Tuning a helical minibinder against ClpS

The starting design is a 63-residue minibinder that lays two helices against bacterial ClpS, the adapter protein of the ATP-dependent Clp protease.

Target: MSEWQQDPQHDFESHVEEDLQEPPMYKVLLHNDDYTTMDFVVEILQRVFNKSHSEAVRIMLNVHHNGIGVCGIYPAEVAETKVAMVHHLARQNGYPLRCSMEEA

Starting binder: NEFFRREPEFLDRLIERLEEDLERLEENGAPEEEIEDIKELLVELRILMEEYEERLEEEEEDR

Here is the predicted structure of the unmutated complex.
Amino acid sequence: MSEWQQDPQHDFESHVEEDLQEPPMYKVLLHNDDYTTMDFVVEILQRVFNKSHSEAVRIMLNVHHNGIGVCGIYPAEVAETKVAMVHHLARQNGYPLRCSMEEA
Amino acid sequence: NEFFRREPEFLDRLIERLEEDLERLEENGAPEEEIEDIKELLVELRILMEEYEERLEEEEEDR
Repeated sequence: MSEWQQDPQHDFESHVEEDLQEPPMYKVLLHNDDYTTMDFVVEILQRVFNKSHSEAVRIMLNVHHNGIGVCGIYPAEVAETKVAMVHHLARQNGYPLRCSMEEA
Repeated sequence: NEFFRREPEFLDRLIERLEEDLERLEENGAPEEEIEDIKELLVELRILMEEYEERLEEEEEDR
């Protein structure tokens, strides 16, 4: 005897709404300036954004070459926390490093 | 402050470290994409280092 089958009508009400399970994602951006050292930028990318050393170097070069660089992509609340962490650490070290976020 | 003067020294150490990392990745058979990423970084860093060294020489000549 066939013991068990999945129901053929599990999606009976799914057409009423589209369950989006992806929150809006935000890029977190670093901006170039003339006073923040490359060393500090690499450190921030490793500490705050958990980048490997080579990934941090790549992003630092993007900031230097393009004026901005993407540090990562996160949900809004995490992105806000990352921005705040960068500003806090930069100010503690006397750097004007600017961090922002924008919808991805 | 002399942030620009310190960048070439940092870049030099960075290049040395990435060259060591590249050797390890090649010896260990790392994915080609990872190896190429390091090679591209090294090219960019060498160019950037030369640009900064040229700027530092110009600043010293102005004094």

On the first helix, Phe3 rests against the target's Tyr35 and Thr37, while Glu7, Phe10 and Leu11 gather around target Met38. Leu14 meets target Val57, and Arg17 meets target His53. On the second helix, Asp37 pairs with target Arg58, Leu41 and Leu45 cover the target's surface from Ser54 to Leu61, and Leu48 and Tyr52 reach its Met38 and His64. Every structure and binding outcome here is computed, not measured. Each mutant changes the baseline, the best binder so far.

The predicted effect of Glu7Phe with Leu11Arg is strongly detrimental. Both positions lose touch with target Met38, the binder shifts, and Leu14 and Leu45 leave target Val57 and Leu61. A charged arginine beside a methionine is a plausible culprit, though either change could be responsible.

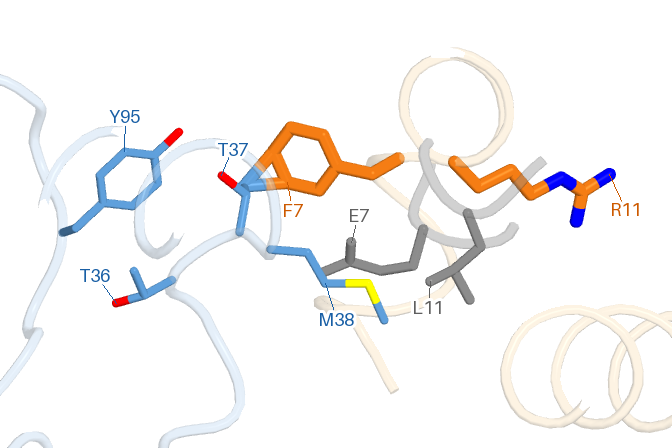
Glu7Phe and Leu11Arg near target Thr37 and Met38, with old side chains gray, new ones orange and target residues blue. Each close-up shows one of several predicted models, with close polar atoms joined by dashes; only those that persist from model to model count as bonds in the text.

Leu18Gln is expected to make the binder less potent. The first-helix leucine only grazes target His53, Ser54 and Val57, whereas glutamine hydrogen-bonds to His53 and Ser54. Those bonds probably fail to repay the cost of taking an amide out of water.

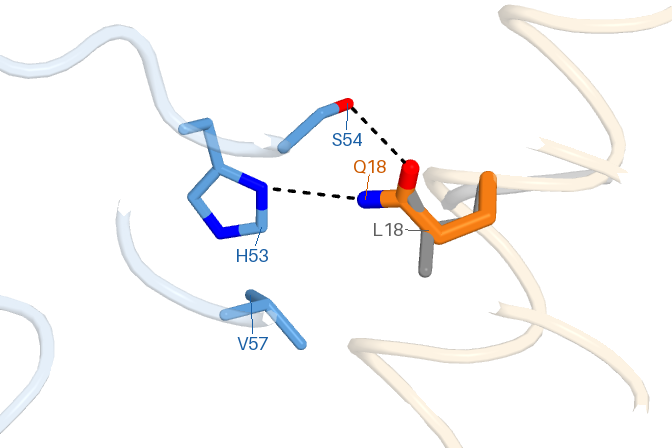
Leu18Gln with target His53, Ser54 and Val57.

With Phe10Leu, Leu18Phe and Leu45Phe, the modelled hold on the target is far looser. No reliable placement emerges, so there are no new contacts to read. The changes reshape nonpolar side chains facing the target on both helices, and none can be singled out.

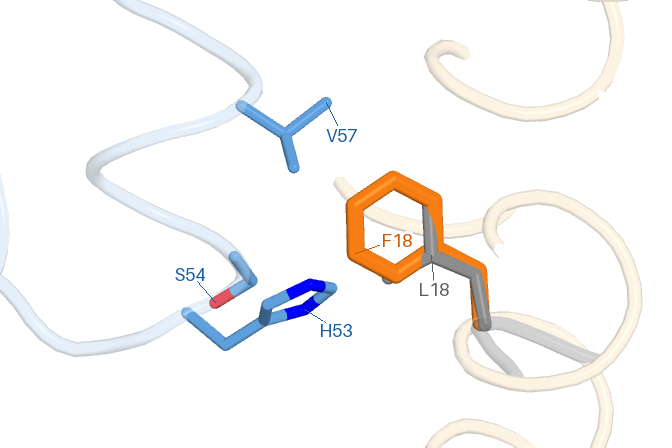
Leu18Phe, laid onto the earlier design's pose, with target His53, Ser54 and Val57.

Asp37Phe makes predicted binding much stronger. The salt bridge to target Arg58 gives way to a ring lying against target Ser54, Glu55 and Arg58. Covering this patch seems worth more than an exposed ion pair, and removing a negative charge near Glu55 may also help. This mutant becomes the baseline.

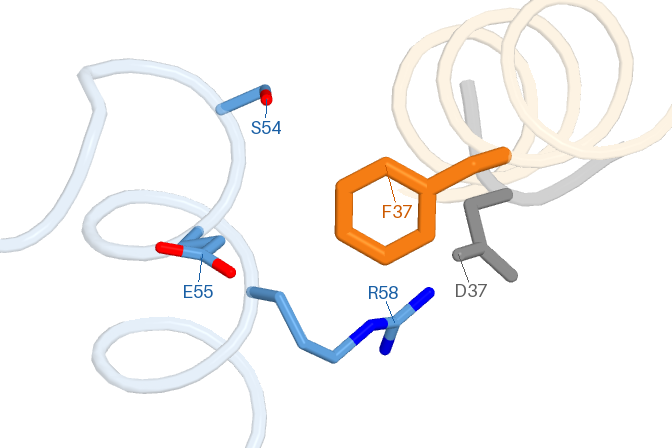
Asp37Phe with target Ser54, Glu55 and Arg58.

Upon Phe4His, Arg5His and Phe10Met, the complex is predicted to form about as readily. Positions 4 and 5 have no lasting target contact before or after. Methionine keeps the phenylalanine's contacts with target Met38 and Asp39 and adds Thr37, suggesting that a ring is dispensable here. The baseline stays.

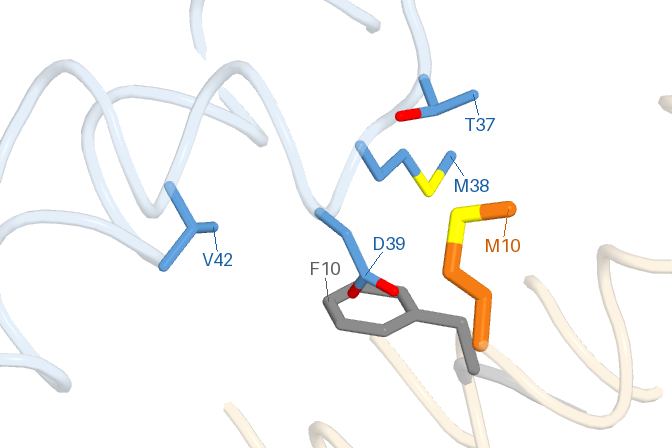
Phe10Met with target Thr37, Met38, Asp39 and Val42.

For Glu2Ser with Leu41Glu, the computed effect on affinity is severely detrimental. Ser2 newly reaches target Asn32 and Asp33. Glu41 keeps the leucine's neighbors and adds a salt bridge to target Arg58, while Leu11 loses target Met38. I suspect that burying a carboxylate beside target Val57 costs more than the bridge returns.

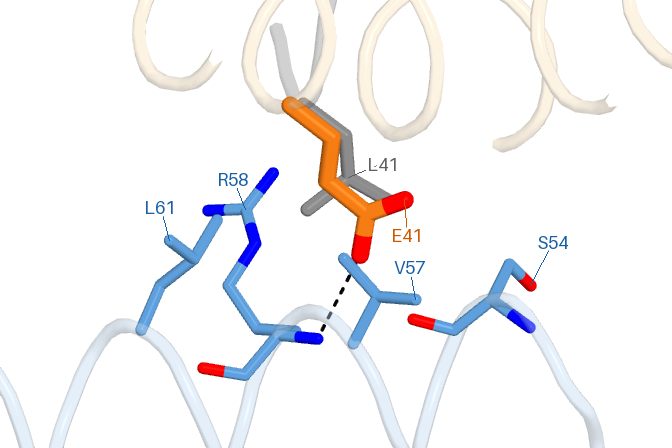
Leu41Glu with target Ser54, Val57, Arg58 and Leu61.

Glu19Ser with Leu48Val should, by prediction, make the binder more potent. Position 19 stays off the interface, and valine touches target His64 as leucine did. Nearby, Leu45 gains target Val57 and Glu51 hydrogen-bonds to His64. The smaller side chain may let the second helix settle, though neither change is tested alone. Both carry forward.

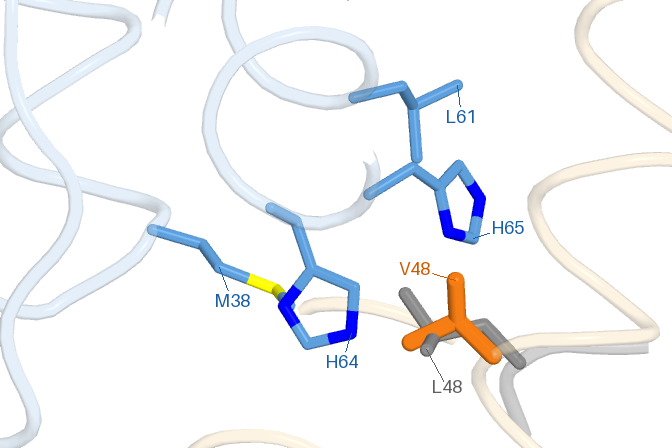
Leu48Val with target Met38, Leu61, His64 and His65.

Against this baseline, Glu7Gln, Arg17Lys and Phe37Asp give a much looser predicted grip. Gln7 lacks the glutamate's hydrogen bond to the backbone of target Met38, and Lys17 still meets target His53. Asp37 gives up target Ser54 and only brushes Arg58. Undoing the earlier gain at position 37 is the likeliest cause.

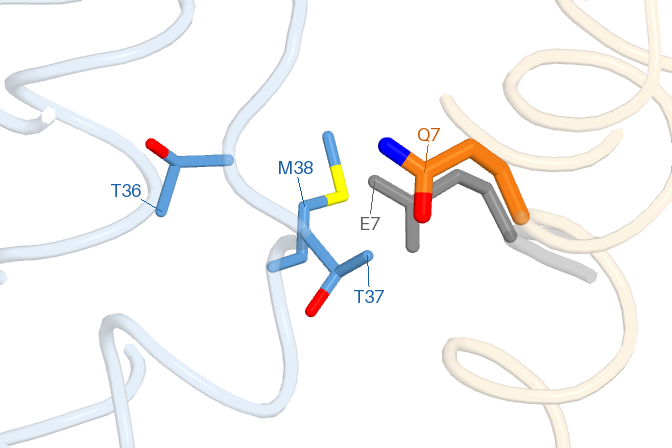
Glu7Gln with target Thr36, Thr37 and Met38.

Glu44Asp, Leu45Met and Glu51Asp make modelled binding far weaker. Asp44 engages target Arg58, Leu61 and His65 more than the glutamate did, but Met45 loses target Val57 and Asp51 loses the bond to target His64. The binder shifts, pulling Glu7 off target Met38, so the new contacts may simply reflect a poorer seating.

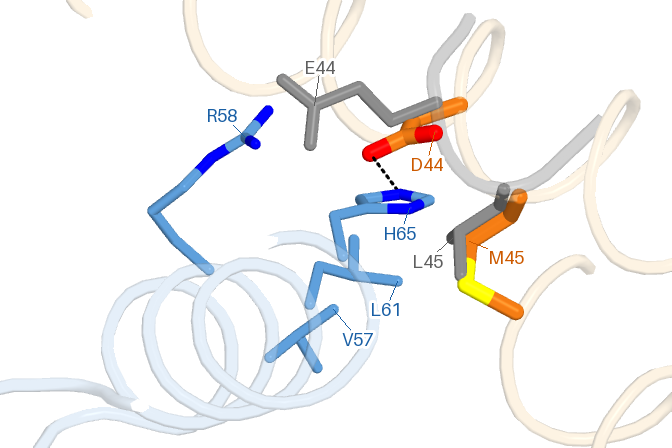
Glu44Asp and Leu45Met with target Val57, Arg58, Leu61 and His65.

With Phe4Leu, Glu7Gln and Leu14Ala, the complex is expected to form more readily. Position 4 stays clear of the target, Gln7 loses the backbone bond to target Met38, and Ala14 lets go of target Val57. Meanwhile Phe3 gains target Asp34, Arg6 reaches target Thr37, and Arg13 pairs with target Asp39. Less bulk may let the first helix reseat, and Gln7 is evidently tolerable in this company. All three changes enter the baseline.

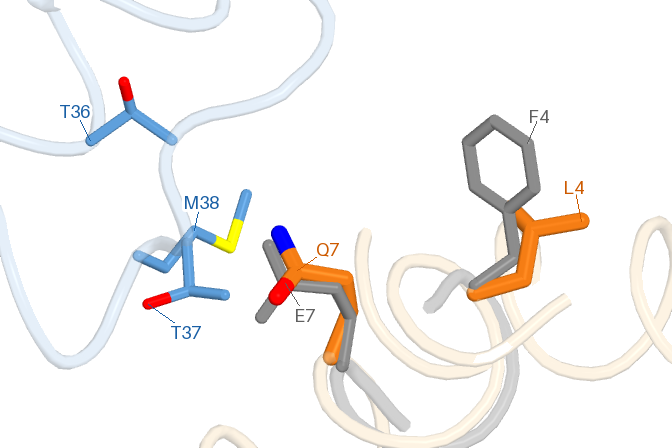
Glu7Gln and Phe4Leu, with target Thr36, Thr37 and Met38.

Arg17Tyr has essentially no expected effect on affinity, and the baseline stands. Tyrosine leans on target His53 as arginine does, so this contact apparently needs no positive charge.

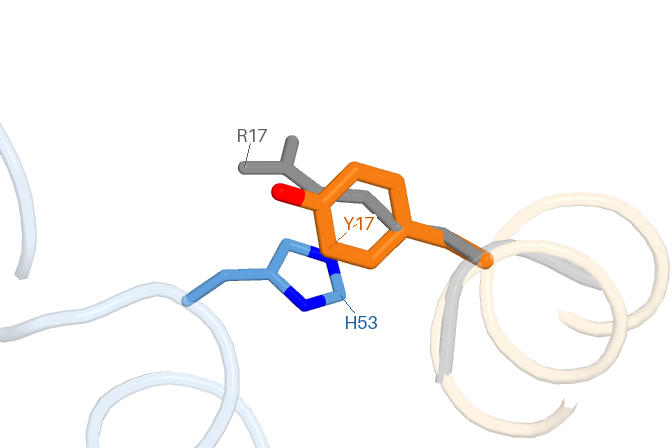
Arg17Tyr with target His53.

Glu44Tyr is predicted to leave the binder far less potent. In this baseline the glutamate forms a salt bridge with target Arg58 and lies against Leu61, which tyrosine merely skims. Arg6 and Arg13 also lose target Thr37 and Asp39. Unlike position 37, this side of Arg58 seems to favor an acid over a ring.

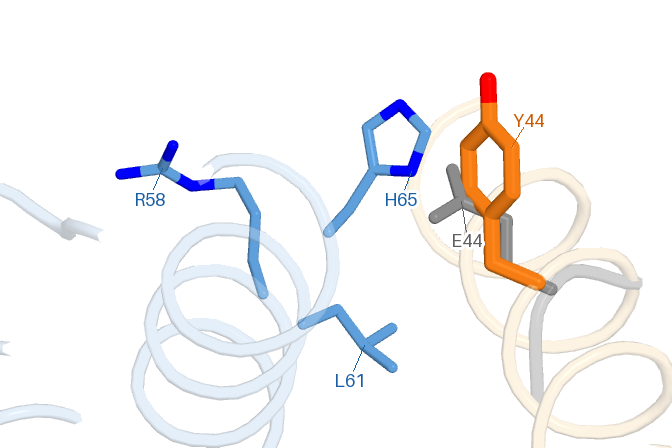
Glu44Tyr with target Arg58, Leu61 and His65.

Compared with the baseline, Ile38Thr, Val48Thr and Glu51Gln have a looser computed hold. Binder position 38 loses its faint contact with target Ser54. Thr48 leaves target His64 to hydrogen-bond with His65, and Gln51 drifts the same way. Arg6, Arg13 and Leu18 lose contacts too, so the added polarity may unsettle the fit.

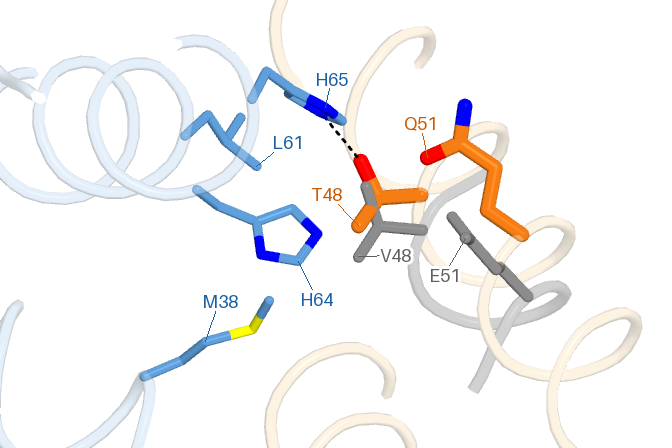
Val48Thr and Glu51Gln with target Met38, Leu61, His64 and His65.

Arg17His makes little difference to predicted binding and is not kept. Histidine preserves the contact with target His53, again suggesting a permissive position.

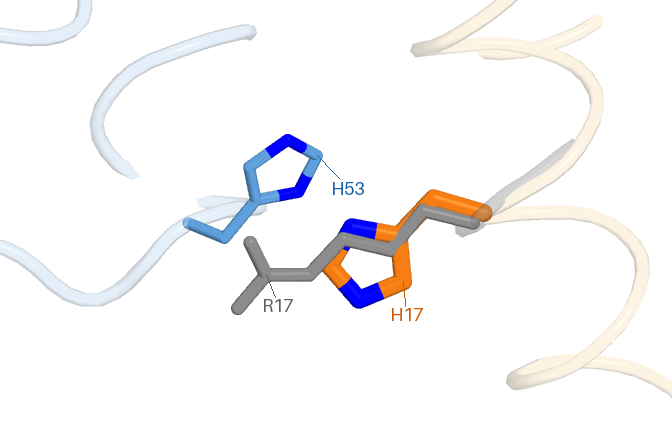
Arg17His with target His53.

Upon Gln7Leu, Phe37Ile and Leu45Ser, the modelled complex forms far less readily. The prediction finds no convincing arrangement, so contacts cannot explain the result. Losing both the ring beside target Arg58 and the leucine over target Val57 and Leu61 is a reasonable suspicion.

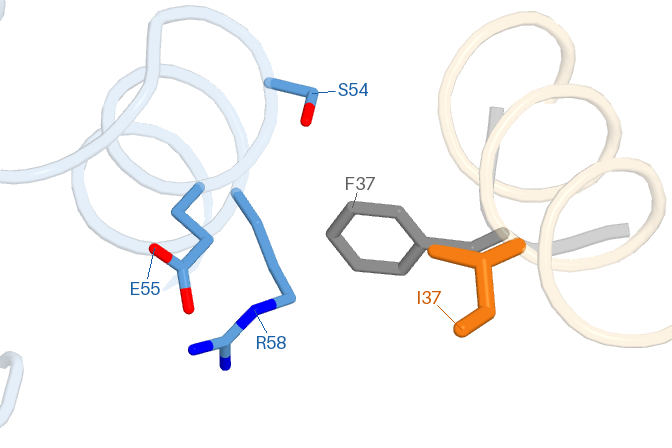
Phe37Ile with target Ser54, Glu55 and Arg58.

The expected effect of Phe10Trp with Arg13Pro is detrimental. Tryptophan retains target Met38, Asp39 and Val42 and extends to Met60. Proline removes the salt bridge to Asp39, although Arg6 takes it over. Proline within a helix is a likely liability, which leaves the tryptophan's own worth uncertain.

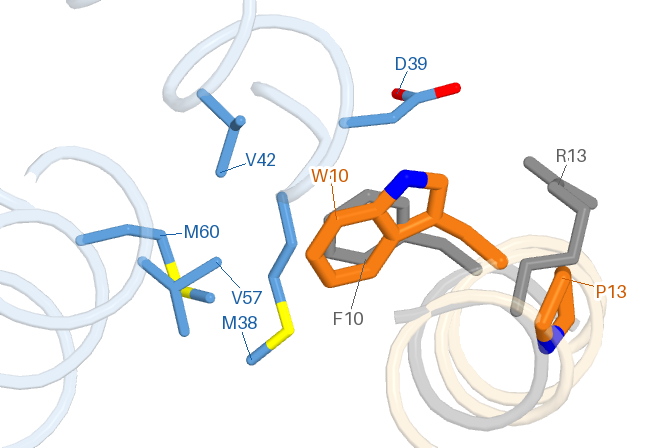
Phe10Trp and Arg13Pro with target Met38, Asp39, Val42, Val57 and Met60.

Leu45Ile is predicted to leave the binder about equally potent, and is not adopted. Isoleucine keeps target Val57 but loses Leu61, and Leu18 slips off Val57. A similarly sized aliphatic side chain appears to suffice.

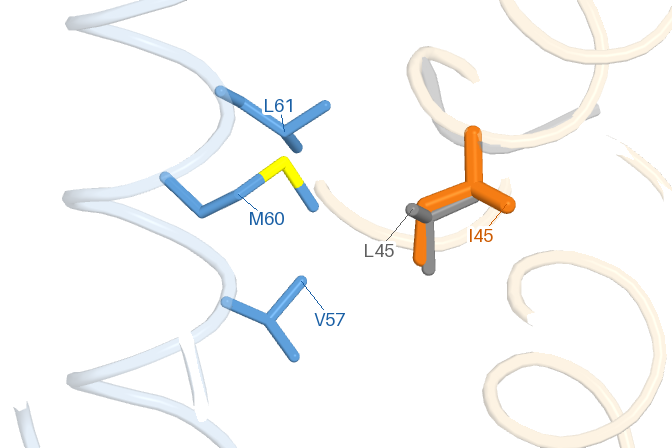
Leu45Ile with target Val57, Met60 and Leu61.

The best design therefore carries Phe4Leu, Glu7Gln, Leu14Ala, Glu19Ser, Asp37Phe and Leu48Val. Its interface is modelled with confidence, and its predicted binding is far better than the starting design's.

Final binder: NEFLRRQPEFLDRAIERLSEDLERLEENGAPEEEIEFIKELLVELRIVMEEYEERLEEEEEDR

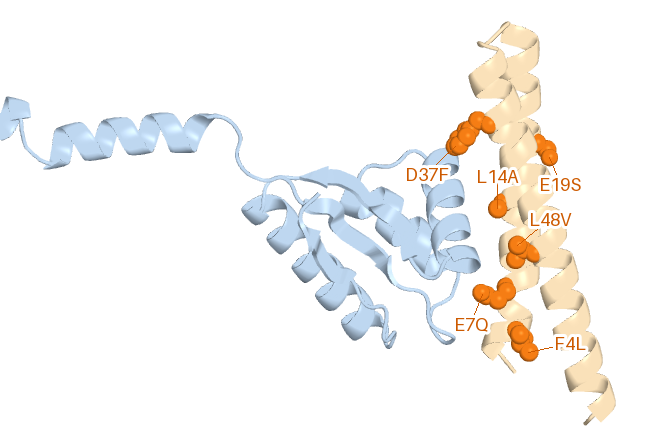
The final complex, with the target pale blue, the binder pale orange and side chains that differ from the start as orange spheres.

For this target, the predictions favor nonpolar cover with a few well-placed charges. On the first helix, that means Phe3 against the target's loop from Asp34 to Thr37, Leu11 and a phenylalanine or methionine at position 10 around target Met38, and Leu18 near target Val57. Arg13 pairs with target Asp39, while position 17 accepts arginine, tyrosine or histidine.

On the second helix, the clearest predicted gain is Phe37 against target Ser54 and Arg58, with Glu44 supplying Arg58's charged partner. Leu41 and a leucine or isoleucine at position 45 cover target Val57, and Val48 and Tyr52 meet target His64. Smaller side chains at positions 14 and 48 accompany gains, though only alongside other changes. The predictions argue against glutamine at position 18 and tyrosine at 44 and, less directly, against charges at 11 and 41, polar residues at 45 and 48, and proline in the first helix. A new hydrogen bond or salt bridge is no guarantee of stronger predicted binding when it replaces nonpolar contact.